Binder edits against a Thiothrix Lcl C-terminal domain-containing protein

A strand leucine is the most distinctive residue of this site on the Lcl C-terminal domain-containing protein from Thiothrix: aromatic and polar side chains of an 81-residue minibinder gather around it. All structures and binding effects in this ranked series of variants are computed, not measured.

Target: MHQKTITLIMGGGLLFVCANWAMAQSCNINLASTTPSQRFFDHGNGTVTDTRTDLMWKKCLEGQEGSACFGHPDLMPWELAANYAQLASGDKFAGHPGWRLPTLAELESIVDASCQEPAVNLQVFPSMPAAGLWSANQSDPVAWSMDFSKGRSYQNLKVGGKYVRLVRSSR

Starting binder: MSEDDYDYALLVDKDGNILLKFEKDNESIKDIKNYSSDKLVKVDDDLKVYKVGDGRYVVVFNEEYDKPENIKEIIKEVEEQ

The predicted pose of the binder on its target:
Amino acid sequence: MHQKTITLIMGGGLLFVCANWAMAQSCNINLASTTPSQRFFDHGNGTVTDTRTDLMWKKCLEGQEGSACFGHPDLMPWELAANYAQLASGDKFAGHPGWRLPTLAELESIVDASCQEPAVNLQVFPSMPAAGLWSANQSDPVAWSMDFSKGRSYQNLKVGGKYVRLVRSSR
Amino acid sequence: MSEDDYDYALLVDKDGNILLKFEKDNESIKDIKNYSSDKLVKVDDDLKVYKVGDGRYVVVFNEEYDKPENIKEIIKEVEEQ
Repeated sequence: MHQKTITLIMGGGLLFVCANWAMAQSCNINLASTTPSQRFFDHGNGTVTDTRTDLMWKKCLEGQEGSACFGHPDLMPWELAANYAQLASGDKFAGHPGWRLPTLAELESIVDASCQEPAVNLQVFPSMPAAGLWSANQSDPVAWSMDFSKGRSYQNLKVGGKYVRLVRSSR
Repeated sequence: MSEDDYDYALLVDKDGNILLKFEKDNESIKDIKNYSSDKLVKVDDDLKVYKVGDGRYVVVFNEEYDKPENIKEIIKEVEEQ
């Protein structure tokens, strides 16, 4: 997203007009949500359980904080993301072990096909940017990512930066 | 010429087989610059080759290079150095 500043000069002086553009999520009202909010249970502790898949997700991307997931999420090369996930598993976030990078299929399960920019239910995952998240699926030197701009997957070089959302199996 | 435009890059194995093509909509094209300079094993007018793993190479085209007809030969030359 680019912030555009327009400068106007009037009568030998300067008149500054600042126009800020924010990309808003676009949802097609003619499509049913594929991730309706009632599918998820918010535990109020930074985790949500997807009742369709029995996956428990961290509500925030790594690097965001608070119940509204504010702050800048952390871009990580894939190897750093994988190491971070291993450490987070030992930390027992919200009292639970077993936090890990999601598989590509697990990331796809939270794509909302009715929305773009981002292609996700923002009531469930607030402050989620329209950006790519690393998956656990990899074959050196690439790993798969899910890009939540439009819900498309890519093979990306592991040296590139992507965001991280951790997951665990509820069982 | 502050930055080269790339149409694509190729992930190839030691035998020159193309394993993956990174097209312009894949952000990995821009991330190739994150490889350290000691990974750069070939620089020609038309292309660069990075050794990115054991028997793994990324071939990047610095400009709108039309058809790299001799990928296998390029990789063979790099392997023989």

That leucine is Leu157, and every residue numbered above 81 likewise belongs to the target. At the start, binder Phe22, Ser28 and Tyr35 lie against it, binder Asn26 and Ser28 hydrogen-bond to neighbouring Asn156, and binder Leu11 and Val52 cover Pro141 in a target loop. Each round edits the parent sequence, meaning the best binder so far.

1. Leucine 20 and phenylalanine 22 both go to tyrosine, and asparagine 34 to glutamate. In the parent sequence, Leu20 rests on Gln155, Phe22 covers Val142 and Leu157, and Asn34 grazes Val159 and Gly160. Introducing these edits decreases predicted affinity. The variant has no reliable placement, but a hydroxyl at position 22 may be costly to bury against hydrophobic side chains.

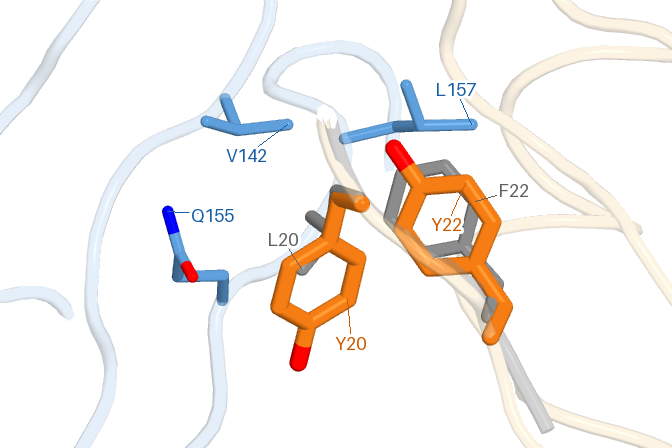
Phenylalanine 22 and leucine 20 to tyrosine, overlaid on the earlier pose, with old side chains gray, new ones orange, and target Val142, Gln155 and Leu157 blue. In every panel, a dashed line is a polar contact in that particular model; the text goes by what most predictions agree on, which may be fewer bonds.

2. The loop edits are aspartate 25 to leucine and aspartate 46 to lysine. Asp25 just reaches Tyr154, while Asp46 has no consistent partner. The variant is predicted to bind more weakly than the parent sequence. Its bound position is uncertain, and the old contacts don't explain the drop.

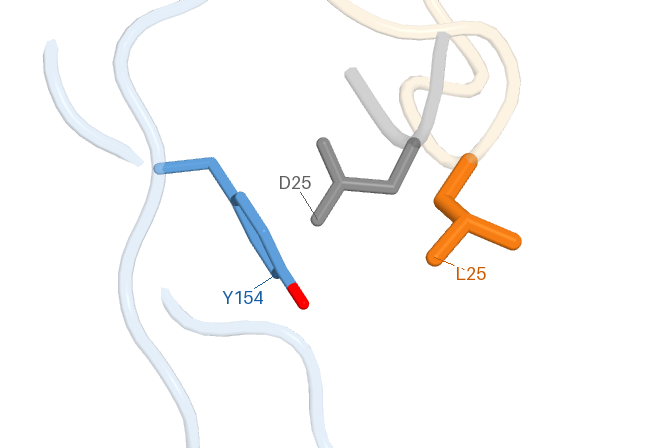
Aspartate 25 to leucine beside target Tyr154.

3. Phenylalanine 22 goes to methionine, serine 28 to threonine and tyrosine 35 to leucine. The old residues all touch Leu157, and Ser28 hydrogen-bonds to its backbone and to Asn156. With these edits in place, modelled engagement of the target is worse. No dependable arrangement emerges. Losing the flat rings or crowding the serine's site with a branched side chain could be responsible.

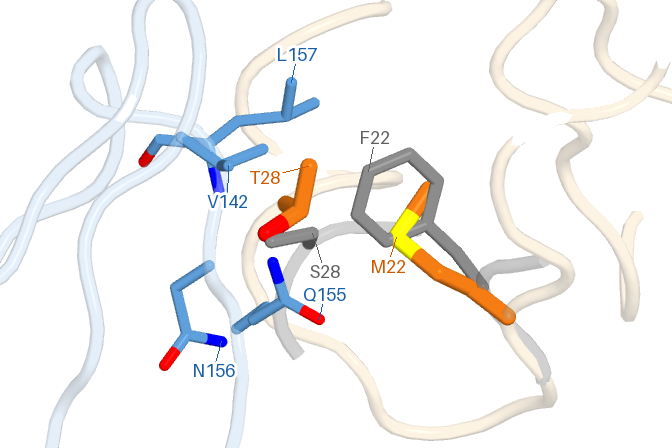
Serine 28 to threonine and phenylalanine 22 to methionine, overlaid on the earlier pose, with target Val142, Gln155, Asn156 and Leu157.

4. Asparagine 26 and aspartate 31 both go to histidine, and isoleucine 32 to tryptophan. Asn26 hydrogen-bonds to Asn156 and the Gln155 backbone; on the first helix, Asp31 meets Gly160 and Ile32 brushes Leu157. These edits lower computed affinity. The new contacts are unclear, though the bulky rings may keep the helix and preceding loop from settling against the target.

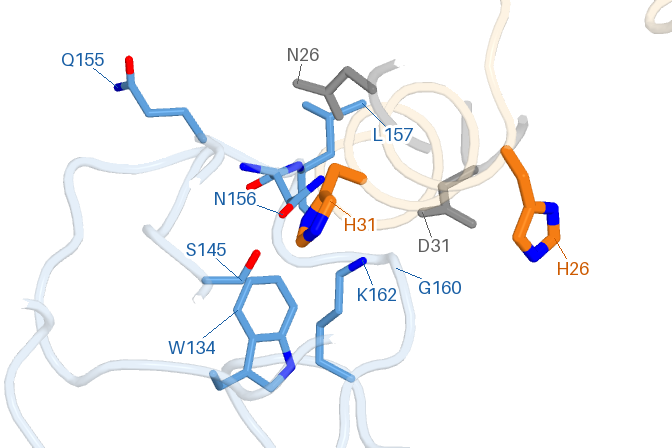
Aspartate 31 and asparagine 26 to histidine, overlaid on the earlier pose, with target residues including Gln155, Asn156, Leu157 and Gly160.

5. This round takes phenylalanine 22 to valine, glutamate 27 to glutamine and tyrosine 35 to serine. Both rings contact Leu157, while Glu27 forms a salt bridge with Lys162 and sits near the like-charged Asp147. The variant is expected to be a much weaker binder. It cannot be placed with confidence. Lost hydrophobic coverage and the missing charge pair plausibly outweigh any relief from repulsion.

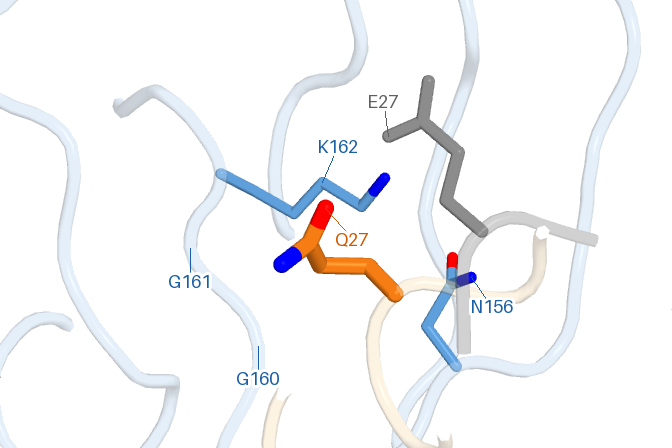
Glutamate 27 to glutamine, overlaid on the earlier pose, with target Asn156, Gly160, Gly161 and Lys162.

6. Glutamate 3 goes to aspartate and tyrosine 35 to asparagine. Both sit in loops, Glu3 without a lasting contact and Tyr35 against Leu157 and Val159. With this pair in place, predicted engagement is far better, and the variant becomes the parent sequence. Neither new residue holds a target contact. Elsewhere, binder Glu23 settles on Tyr154 and Asp31 leaves Gly160. That suggests a shift in how the binder sits, but the contacts don't show which edit matters.

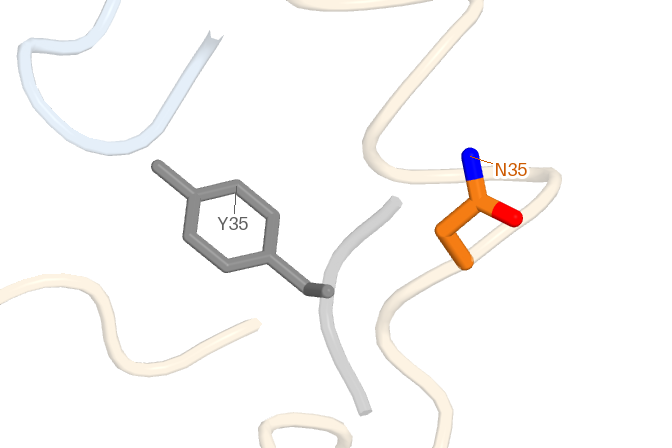
Tyrosine 35 to asparagine, with the old binder overlaid on the new pose and no target residue near enough to draw.

7. Asparagine 26 goes to aspartate, asparagine 35 back to tyrosine, and aspartate 38 to valine. Of these loop residues, only Asn26 has steady partners, Asn156 and the Gln155 backbone. Introducing the edits greatly increases predicted affinity, and all are carried forward. Asp26 bonds only to Asn156, Tyr35 lies over Val159 and Gly160, and Val38 skims Val159. Binder Ile29 now meets Leu157, while Ser28 loses its hydrogen bonds to the target. Better hydrophobic coverage may more than repay that loss, though no edit is tested alone.

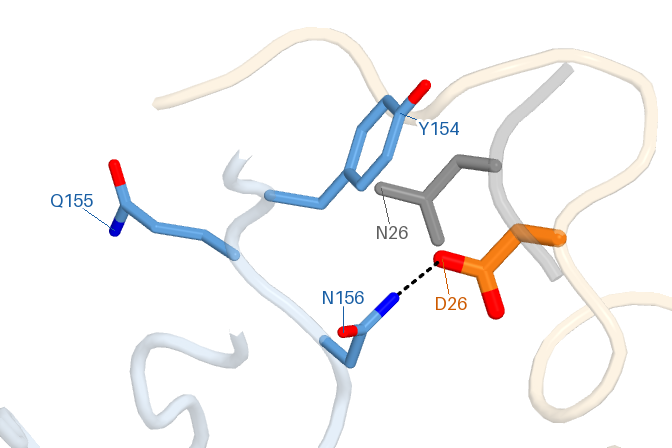
Asparagine 26 to aspartate with target Tyr154, Gln155 and Asn156.

8. The edits are tyrosine 35 to asparagine and glutamate 63 to aspartate. Tyr35 covers Val159 and Gly160, and Glu63 has no regular target contact. This variant is modelled as the weaker binder. Asn35 touches Val159 and hydrogen-bonds to its backbone, and binder Val58 gains packing against Leu157. The small amide may not replace the ring's surface here. Since the same edit accompanies a gain in round 6, its effect probably depends on the surrounding sequence.

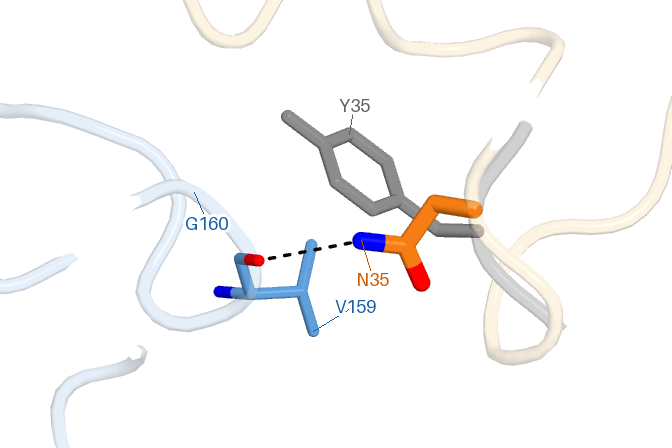
Tyrosine 35 to asparagine beside target Val159 and Gly160.

9. Arginine 56 goes to tyrosine and tyrosine 65 to lysine. Arg56 leans on Pro141 from the fifth strand, while Tyr65 lacks a stable partner. With these in place, computed engagement is far worse. Tyr56 nevertheless contacts Asp140 and Pro141 and hydrogen-bonds to the Asp140 backbone. At Leu157, binder Val58 gains packing and Ile32 loses it. Removing a positive charge near Asp140 or unseating the helix could explain the result, and position 65 may contribute.

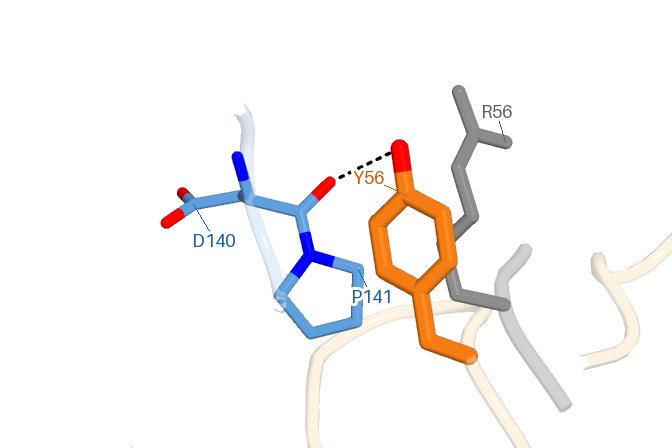
Arginine 56 to tyrosine with target Asp140 and Pro141.

10. Leucine 11 and serine 28 both go to methionine, and valine 58 to phenylalanine. Leu11 sits on Pro141, Ser28 sits on Leu157, and Val58 only grazes that leucine. The edits sharply decrease predicted affinity. No trustworthy binding geometry results. Larger side chains at 28 and 58 may overfill the space around Leu157.

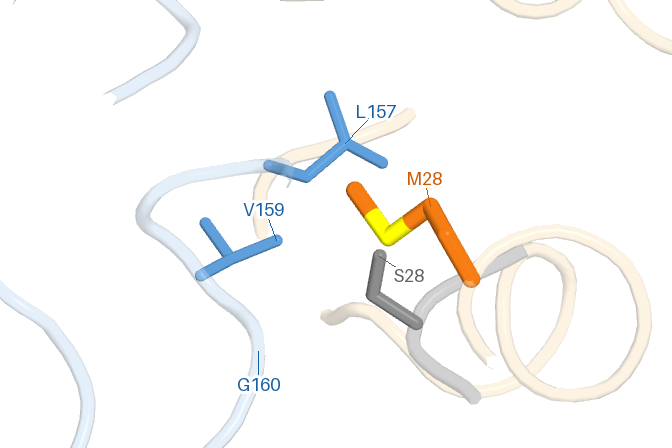
Serine 28 to methionine, overlaid on the earlier pose, with target Leu157, Val159 and Gly160.

11. Leucine 11 to methionine now comes with isoleucine 29 to tryptophan and serine 37 to histidine. Leu11 contacts Pro141, Ile29 presses on Leu157, and Ser37 lightly touches Val159. The variant is predicted to be much the weaker binder. Its placement is unresolved. Tryptophan may be too large for the helix face, although the methionine shared with round 10 is also a suspect.

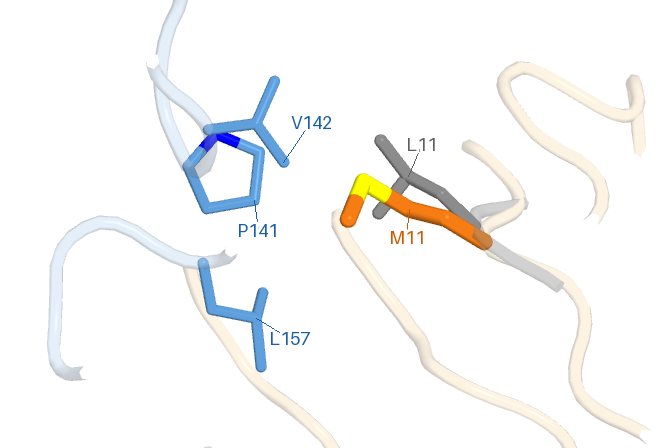
Leucine 11 to methionine, overlaid on the earlier pose, with target Pro141, Val142 and Leu157.

12. Aspartate 26 goes to leucine and isoleucine 32 to methionine. Asp26 hydrogen-bonds to Asn156, and Ile32 lies against Leu157. With both edits in place, the target is expected to be engaged far less well. The new interface is uncertain, but a leucine side chain cannot accept that hydrogen bond, and flexible methionine may fit less snugly than isoleucine.

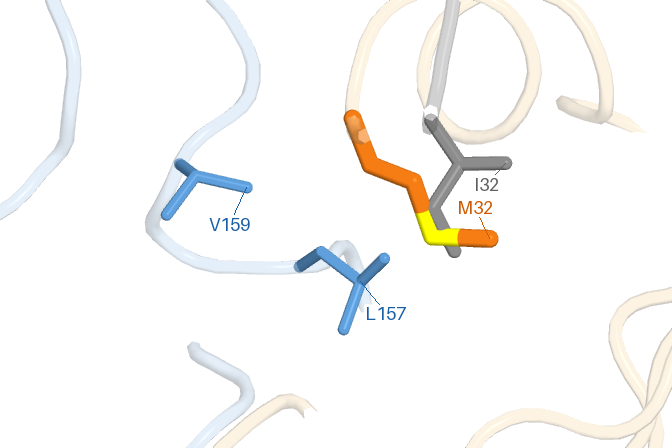
Isoleucine 32 to methionine with target Leu157 and Val159.

13. This round takes valine 38 to methionine, valine 52 to isoleucine and arginine 56 to tyrosine. Val38 skims Val159, while Val52 and Arg56 share Pro141. Introducing these edits greatly reduces modelled affinity. The binder finds no convincing position. Together with round 9, this hints that the strands over Pro141 are sensitive to reshaping, though neither round isolates the tyrosine.

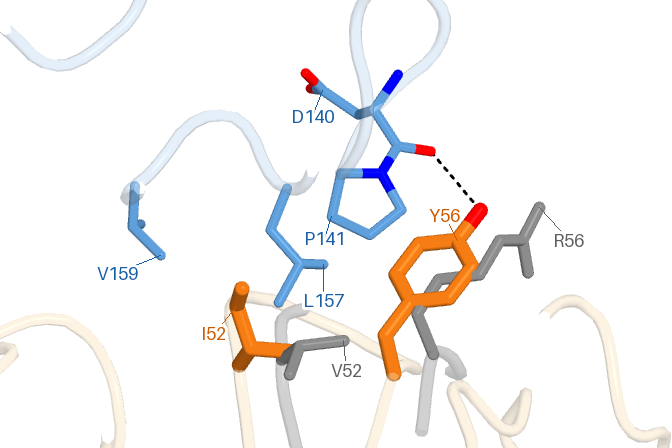
Valine 52 to isoleucine and arginine 56 to tyrosine with target Asp140, Pro141, Leu157 and Val159.

14. Isoleucine 29 goes to phenylalanine and tyrosine 35 to asparagine. Ile29 meets Leu157, and Tyr35 spans Val159 and Gly160. The variant is computed to bind far more weakly than the parent sequence. Its contacts cannot be assigned reliably. The drop is larger than in round 8, which suggests that a ring fits poorly at 29, in keeping with round 11.

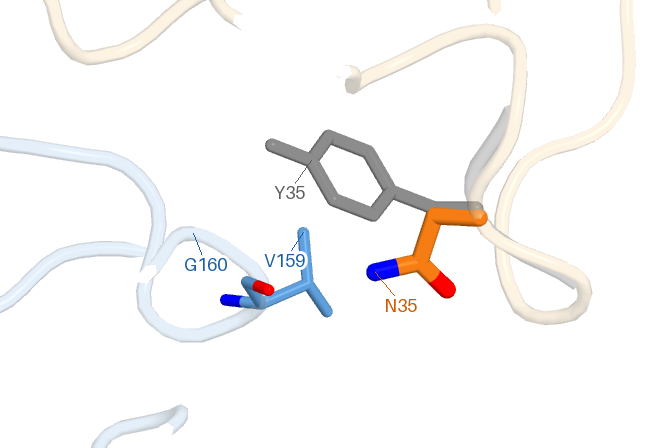
Tyrosine 35 to asparagine, overlaid on the earlier pose, with target Val159 and Gly160.

15. Aspartate 26 goes to asparagine, tyrosine 35 to arginine and arginine 56 to leucine. Asp26 bonds to Asn156, Tyr35 covers Val159 and Gly160, and Arg56 rests on Pro141. With these edits in place, predicted engagement is far worse. No clear complex emerges. Asparagine at 26 bonds to Asn156 in earlier designs, so the edits at 35 and 56 seem the likelier causes.

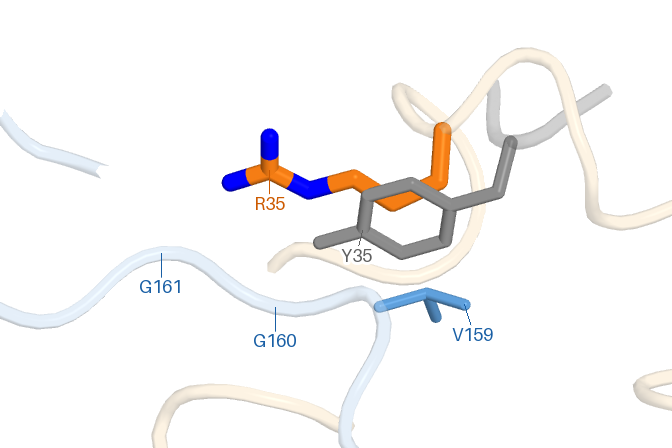
Tyrosine 35 to arginine with target Val159, Gly160 and Gly161.

The best design overall comes from round 7 and is predicted to bind far better than the start, with a confidently modelled interface. It carries glutamate 3 to aspartate, asparagine 26 to aspartate and aspartate 38 to valine, with position 35 back at tyrosine.

Final binder: MSDDDYDYALLVDKDGNILLKFEKDDESIKDIKNYSSVKLVKVDDDLKVYKVGDGRYVVVFNEEYDKPENIKEIIKEVEEQ

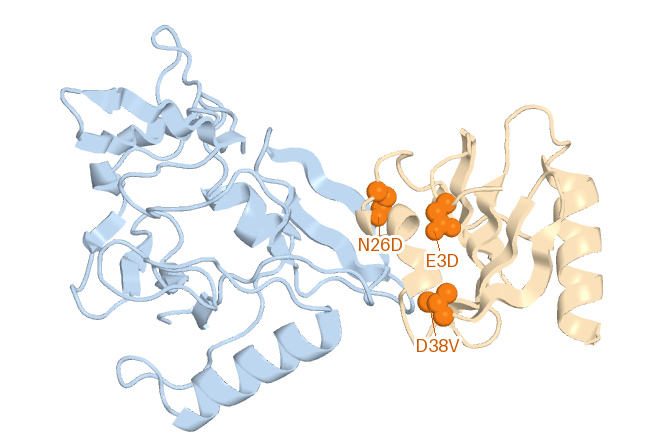
The whole final complex, with the target pale blue, the binder pale orange and side chains that differ from the start as orange spheres.

For this target, the predictions favor a close fit around Leu157, supplied by binder Phe22, a small Ser28, and aliphatic Ile29 and Ile32. Along the same target strand, they favor a short hydrogen-bonding side chain at binder position 26 facing Asn156, with Leu20 against Gln155 and Glu23 against Tyr154. Pro141 is covered by binder Leu11, Val52 and Arg56, and Tyr35 suits Val159 and Gly160 in this sequence, though that preference appears to depend on context.

The predictions disfavor variants with extra bulk on the helix facing Leu157, a hydrophobic residue at 26, or replacements for Leu11, Phe22 or Arg56. Because every round combines edits, these preferences are inferences. An added hydrogen bond is also a poor guide by itself, since the variants in rounds 8 and 9 gain one and still have weaker predicted binding.